Researcher: The target is a DUF2470 domain-containing protein from Rhizopus, possibly just one domain of it: MSDPILPHSPSISAYMSVHEATNLAYVRYFGQVDQATKATFKSLNARQFTLDYTLSDGTTGQVSIPFKTPLTDRQEVRPVLESMAKEAEDALGLVRKEMMFF

The starting design is a 94-residue minibinder: SEEEEEADEAEIEEELAETNLSPEDKKTLFILKRTLKAMQRFYNRTVKSLEKLAKEMGENAGELKKFIKIVKRDMGQMIYDFDDFISKYQKKVQ

Predicted starting complex, target first:
Amino acid sequence: MSDPILPHSPSISAYMSVHEATNLAYVRYFGQVDQATKATFKSLNARQFTLDYTLSDGTTGQVSIPFKTPLTDRQEVRPVLESMAKEAEDALGLVRKEMMFF
Amino acid sequence: SEEEEEADEAEIEEELAETNLSPEDKKTLFILKRTLKAMQRFYNRTVKSLEKLAKEMGENAGELKKFIKIVKRDMGQMIYDFDDFISKYQKKVQ
Repeated sequence: MSDPILPHSPSISAYMSVHEATNLAYVRYFGQVDQATKATFKSLNARQFTLDYTLSDGTTGQVSIPFKTPLTDRQEVRPVLESMAKEAEDALGLVRKEMMFF
Repeated sequence: SEEEEEADEAEIEEELAETNLSPEDKKTLFILKRTLKAMQRFYNRTVKSLEKLAKEMGENAGELKKFIKIVKRDMGQMIYDFDDFISKYQKKVQ
């Protein structure tokens, strides 16, 4: 097994897929797609996570966002994604309405 | 389907064969992992079917779309927590 995160991608992506505001923040801030109006978390591996997005004119695209350092353990996913969400939401001036993970 | 279940079981058995876990721990993890894969398949089919129906309903799909969000939230949470539980359990016994 060369990627310790990849086997968990379906489960983690299922959870993340409903966190629309957070996903949009990832795409706009880290993905630099400022005009995105919708975003969906699609997959991740140890090196990056991937989101689909939609622009206001209906155009769709996909962006992959690298982690600062490759993840080595499934339990790292939650704190890393929470930290990145906080950074993106703070930078965009968004008010966090709910904890993404409980 | 039976073919999908057999493929899941073979994948899990191959994964566990590469560990030094006891036979009892391998049996426990096999059942847990097989159960999670079944939940994931059911989630995927449920969401896909409901989203297809919503697309077919067009302008009439508003309440169904709200319900789809609930299904994804609650089933997604359960799947995430089950995967997390299995991962922690496996680390504990390895």

Where do they meet?

Modeller: The site includes a helical stretch of the target from His8 to Glu20, along with Asp73, Arg74, Gln75 and loop residues near the C-terminus. The binder's third helix supplies most of the interface, helped by the second. All the structures and binding outcomes here are computed predictions, not measurements. Each mutant is compared with the parent sequence, meaning the best design so far.

Researcher: What does D84T do, in the third helix?

Modeller: It is predicted to impair binding severely. Binder Asp84 forms a salt bridge with target Arg74 and a hydrogen bond with Gln75. With threonine, which is uncharged, no reliable bound arrangement emerges.

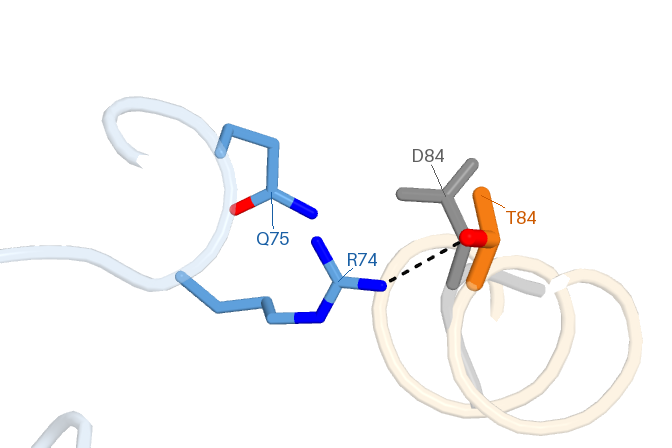
D84T beside target Arg74 and Gln75, with the old side chain gray, the new one orange and target residues blue. Here and below, any dashes link polar atoms that lie close in one sampled model; the text goes by what most predictions agree on, which may be fewer bonds.

Researcher: And D83V, next door?

Modeller: Predicted binding is greatly reduced, again without a trustworthy pose. Binder Asp83 hydrogen-bonds to target His8, rests against Ser11 and pairs with Arg74. Valine's side chain can make neither polar interaction, which probably explains the loss.

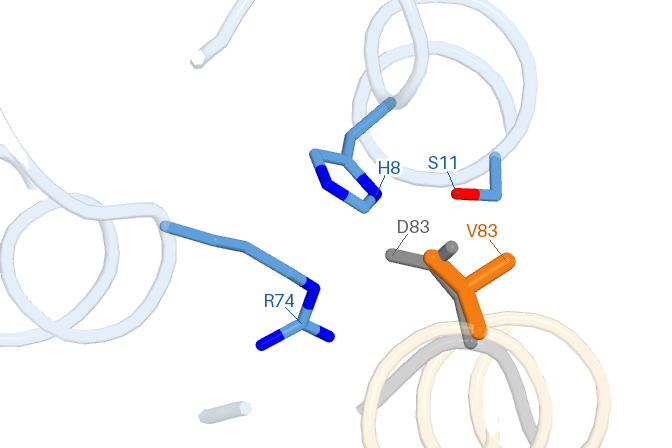
D83V with target His8, Ser11 and Arg74.

Researcher: What about Y80V?

Modeller: It is predicted to improve binding and enters the parent sequence. Binder Tyr80 lies against target Ile12, Tyr15 and Arg74. Valine keeps the first two and the backbone hydrogen bond to Arg74, gives up the other Arg74 contacts, and adds Ser11 and Phe102. Binder Gln77 also gains a hydrogen bond to the backbone of target Phe101. A compact nonpolar group seems to fit better here.

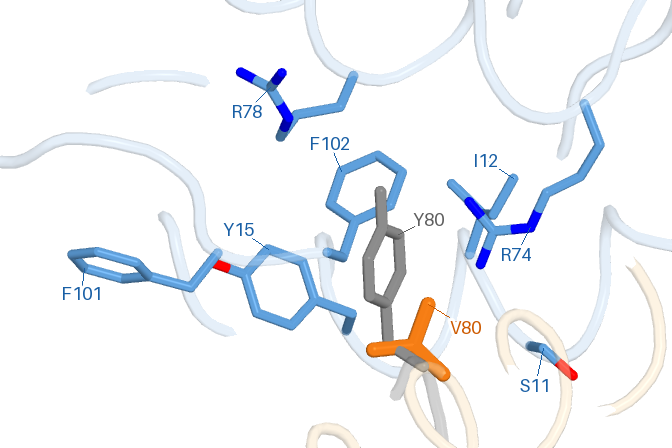
Y80V among target Ser11, Ile12, Tyr15, Arg74, Phe101 and Phe102.

Researcher: How does L36P fare, in the second helix?

Modeller: The mutant is inferior by the score. Binder Leu36 only grazes target Ser11, and proline makes no lasting contact. New hydrogen bonds appear, from binder Tyr43 to target Ser17 and from Asp83 to Ser11, so the cost may lie in proline's tendency to disrupt helices.

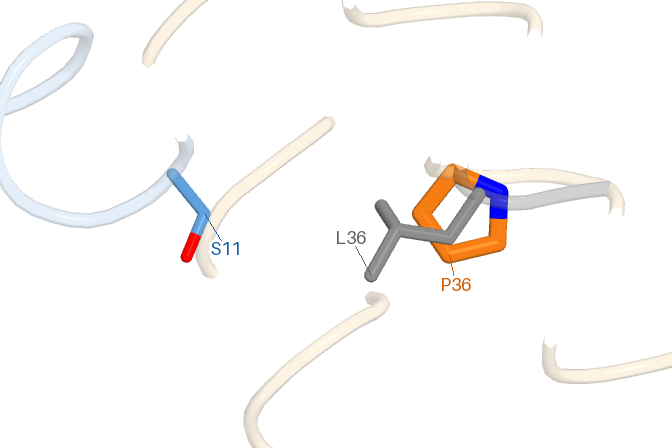
L36P near target Ser11.

Researcher: Suppose D84E is combined with K91S?

Modeller: The pair is predicted to be very damaging. Binder Glu84 still bonds to target Gln75 but loses the salt bridge with Arg74. Ser91 loses the lysine's links to target Asp73 and Gln75, and binder Val80 comes away from Ser11 and Ile12. With both salt bridges gone, neither mutation can be blamed alone.

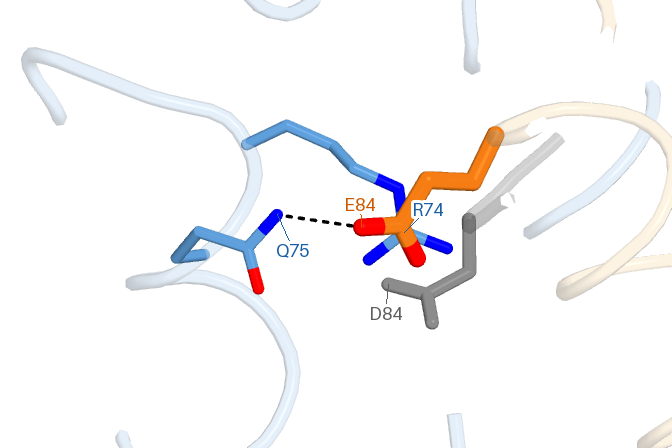
D84E with target Arg74 and Gln75.

Researcher: What about D74N with V93N, both in the third helix?

Modeller: Predicted binding is improved, and both are carried forward. Neither binder position holds a steady contact with the target, before or after. Binder Tyr43 gains a hydrogen bond to target Ser17, but that also appears with L36P, so the contacts leave the gain unexplained.

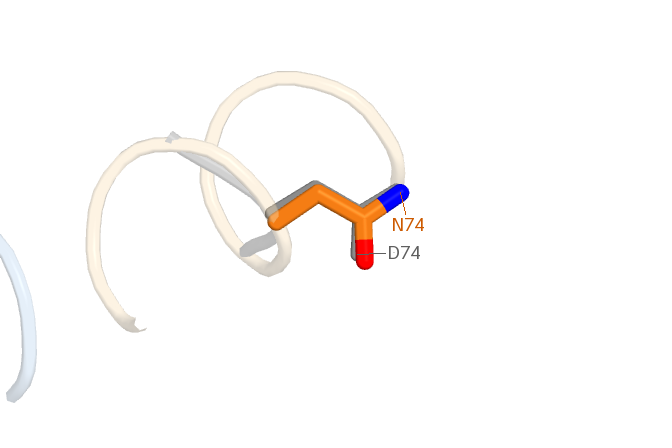
D74N, with no target residue close enough to be drawn.

Researcher: What happens with V80Y in this background?

Modeller: The reversal is predicted to impair binding. Tyrosine regains its extra contacts with target Arg74 but lacks valine's with Ser11 and Phe102, and binder Gln77 lets go of Phe101. The larger ring may keep this end of the site from settling.

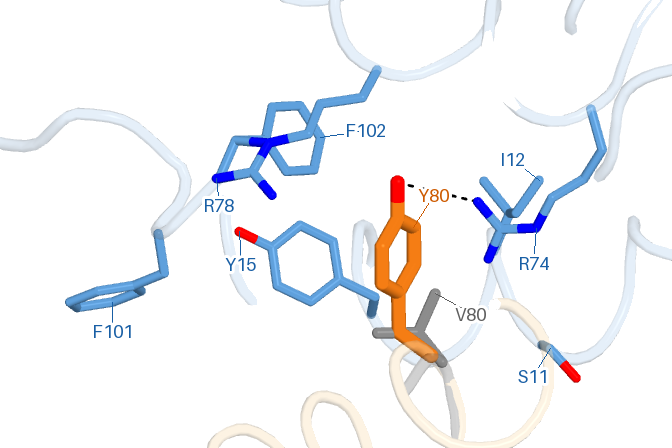
V80Y among target Ser11, Ile12, Tyr15, Arg74, Phe101 and Phe102.

Researcher: And K72A together with D83E?

Modeller: This mutant is far inferior by the score, although binder Ala72 still touches target Val18 and Glu83 keeps aspartate's partners, His8, Ser11 and Arg74. Binder Ile79 picks up target Ala14, while Val80 loses its backbone hydrogen bond to Arg74. The longer acid may displace the helix, but the lysine's removal could also contribute.

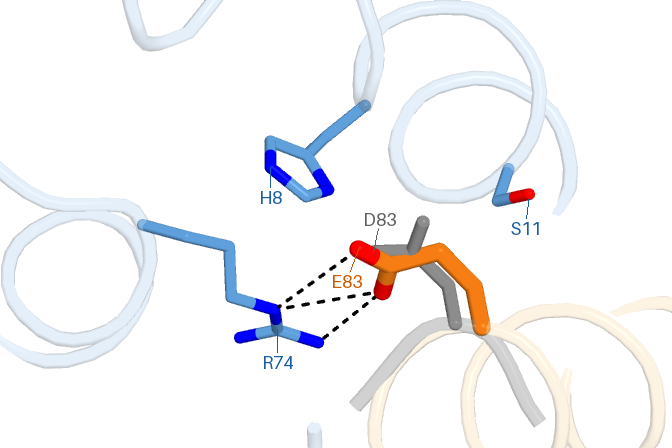
D83E with target His8, Ser11 and Arg74.

Researcher: What do I79T and K88N do together?

Modeller: They reduce predicted binding. Binder Thr79 trades isoleucine's packing against target Ser11 for a backbone hydrogen bond, and Asn88 bonds to Gln75, which the lysine only brushes. Meanwhile, binder Lys91 loses its salt bridge with target Asp73, and Tyr43 its bond to Ser17. The new bonds apparently fail to compensate.

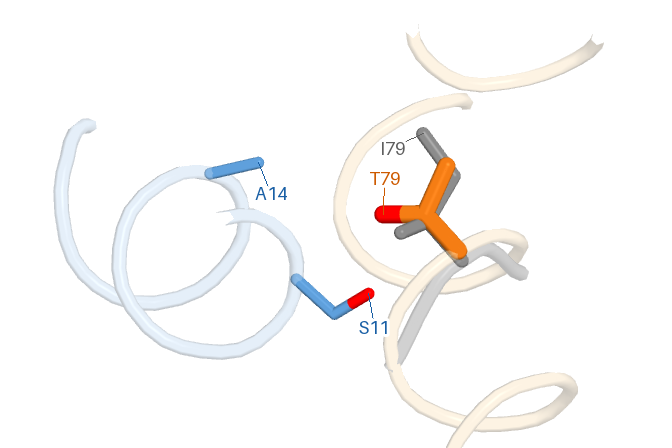
I79T beside target Ser11 and Ala14.

Researcher: How about Q77E?

Modeller: It is predicted to be damaging. Binder Glu77 still lies against target Tyr15, but the bond to the Phe101 backbone goes, as does the one from binder Tyr43 to Ser17. Glutamine's amide can donate a hydrogen to a backbone carbonyl and a charged carboxylate cannot, which is a plausible cause.

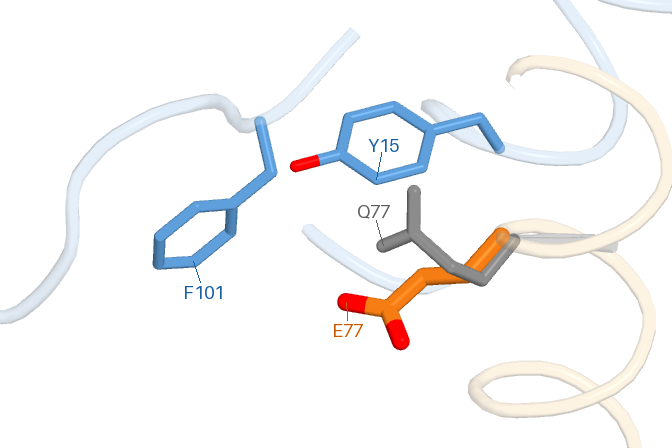
Q77E with target Tyr15 and Phe101.

Researcher: What does K72N do by itself?

Modeller: Predicted binding is reduced. Both side chains touch target Val18, and the only contact lost is binder Tyr43's bond to Ser17. Lysine's length or charge may matter, but the contacts do not settle it.

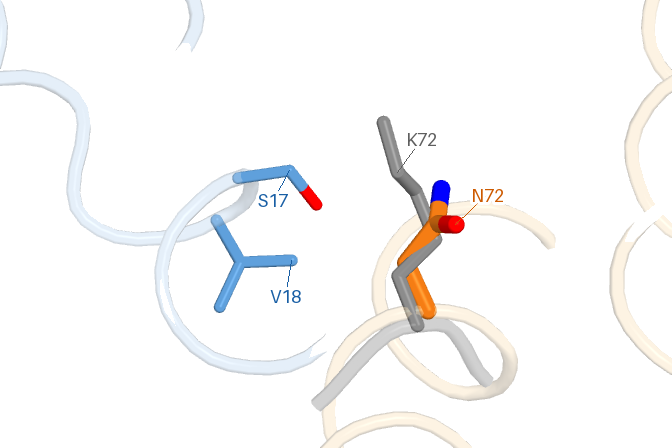
K72N near target Ser17 and Val18.

Researcher: And Y43F, in the second helix?

Modeller: It is predicted to be tolerated, with no clear gain, so the parent sequence stays. Phenylalanine keeps the contact with target Ala14 but has no hydroxyl for Ser17. Binder Gln40 gains a hydrogen bond to target Ser11, and Ile79 reaches Ala14. The Ser17 bond looks dispensable, so its loss is a weak explanation for other mutants.

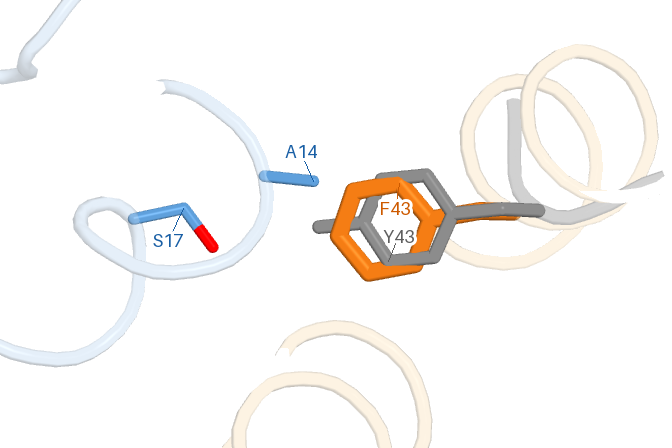
Y43F beside target Ala14 and Ser17.

Researcher: What comes of V80T?

Modeller: Predicted binding is sharply reduced. Threonine keeps target Tyr15 and the backbone bond to Arg74, and adds another bond to Arg74, but loses Ser11, Ile12 and Phe102. Binder Asp83 gains contacts with Ser11 and Arg74, while Gln77 and Tyr43 lose their hydrogen bonds. Since threonine is about valine's size, the likely trouble is a hydroxyl in nonpolar surroundings.

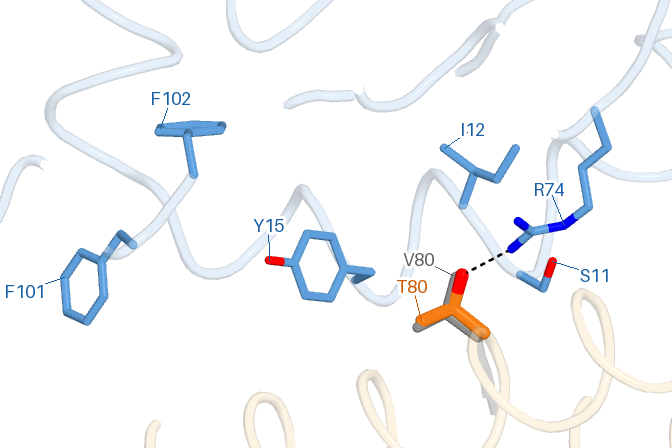
V80T among target Ser11, Ile12, Tyr15, Arg74, Phe101 and Phe102.

Researcher: What about I79F with V80A?

Modeller: Predicted binding is essentially unchanged, and the pair is not kept. Binder Ala80 retains only target Tyr15 and the backbone bond to Arg74, while Phe79 stays against Ser11 and adds a backbone bond to it. Binder Gln40 swaps target Pro10 for Ser11, and Tyr43 leaves Ala14 and Ser17. Phenylalanine may offset the smaller alanine, or staying small and nonpolar at 80 may be enough.

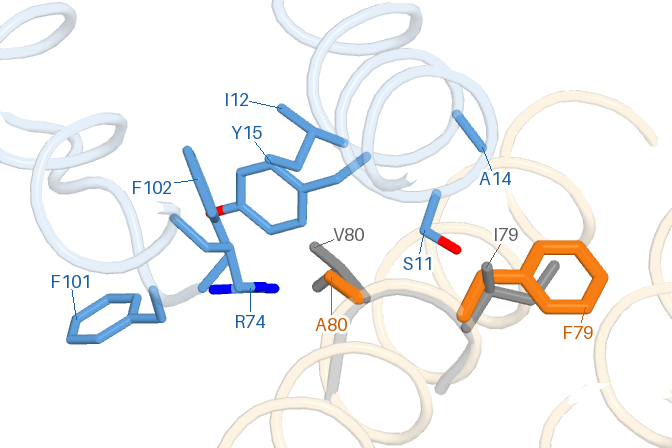
I79F and V80A with target Ser11, Ile12, Ala14, Tyr15, Arg74 and Phe102.

Researcher: And Q40S with Y43K?

Modeller: The pair is predicted to be tolerated, though it does not replace the parent sequence. Binder Ser40 loses glutamine's contact with target Pro10, and Lys43 only skims Ala14, with no bond to Ser17. The second helix's existing contacts seem to contribute modestly.

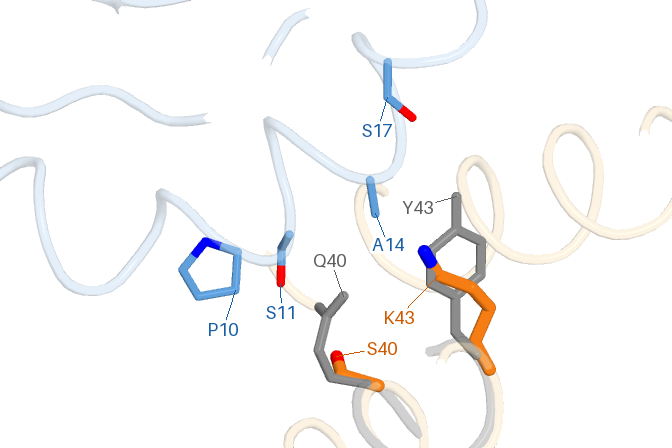
Q40S and Y43K near target Pro10, Ser11, Ala14 and Ser17.

Researcher: How does D83L fare?

Modeller: It is predicted to impair binding heavily, leaving no dependable pose. Like valine, leucine cannot replace aspartate's hydrogen bond to target His8 or its salt bridge with Arg74. That points to the missing carboxylate more than to one awkward shape.

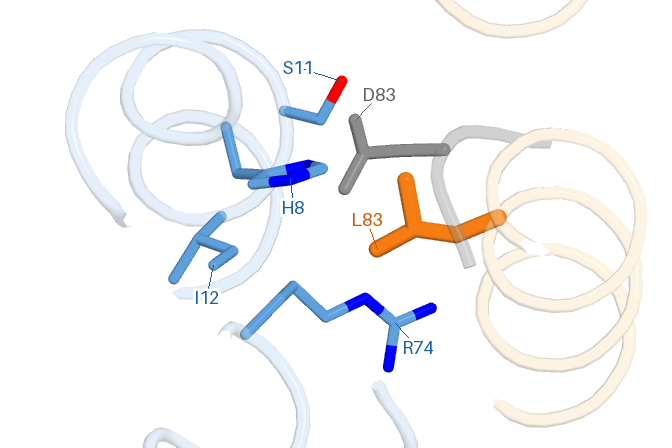
D83L with target His8, Ser11, Ile12 and Arg74.

Researcher: What does Q40L do?

Modeller: It is predicted to be advantageous and is carried forward. Binder Leu40 rests on target Pro10, as glutamine does, while Val80 loses its contact with Ser11. No new contact accounts for the gain, but leucine may suit proline's nonpolar ring better than an amide does.

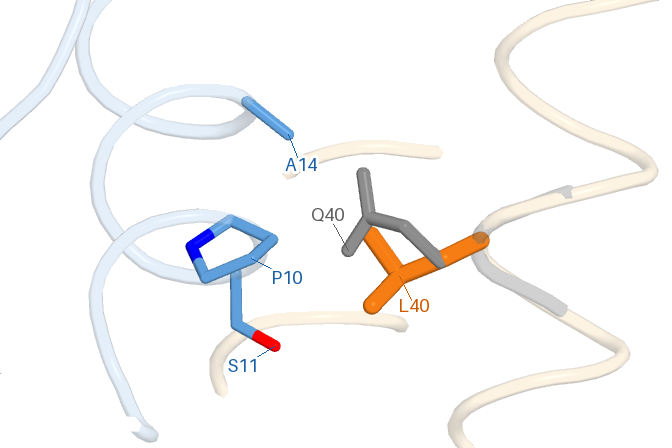
Q40L beside target Pro10, Ser11 and Ala14.

Researcher: Which design comes out best overall?

Modeller: The one carrying Q40L, D74N, Y80V and V93N, which is far superior to the start by the score and has a confidently predicted interface: SEEEEEADEAEIEEELAETNLSPEDKKTLFILKRTLKAMLRFYNRTVKSLEKLAKEMGENAGELKKFIKIVKRNMGQMIVDFDDFISKYQKKNQ

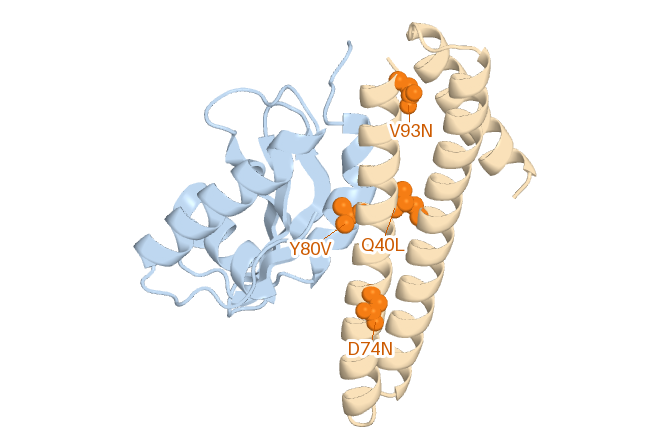
The whole final complex, with the target pale blue, the binder pale orange and side chains that differ from the start as orange spheres.

Researcher: So what does this target want from a binder?

Modeller: The predictions favor aspartates at binder positions 83 and 84, both pairing with target Arg74 and bonding to His8 and Gln75 respectively. Uncharged replacements fare very badly, as does glutamate, though it only appears alongside other mutations. Position 80 favors a small nonpolar side chain, with valine fitting against target Ile12, Tyr15 and Phe102.

Around that core, they favor binder Gln77 for the target's Phe101 backbone, Lys72 by Val18 and Leu40 on Pro10. The best design also pairs binder Lys91 with target Asp73 and Arg73 with Glu98, though neither is tested alone. Position 43 is forgiving. The changes to avoid are threonine or tyrosine at 80, glutamate at 77, asparagine at 72 and proline at 36, and an extra hydrogen bond is no guarantee of better predicted binding.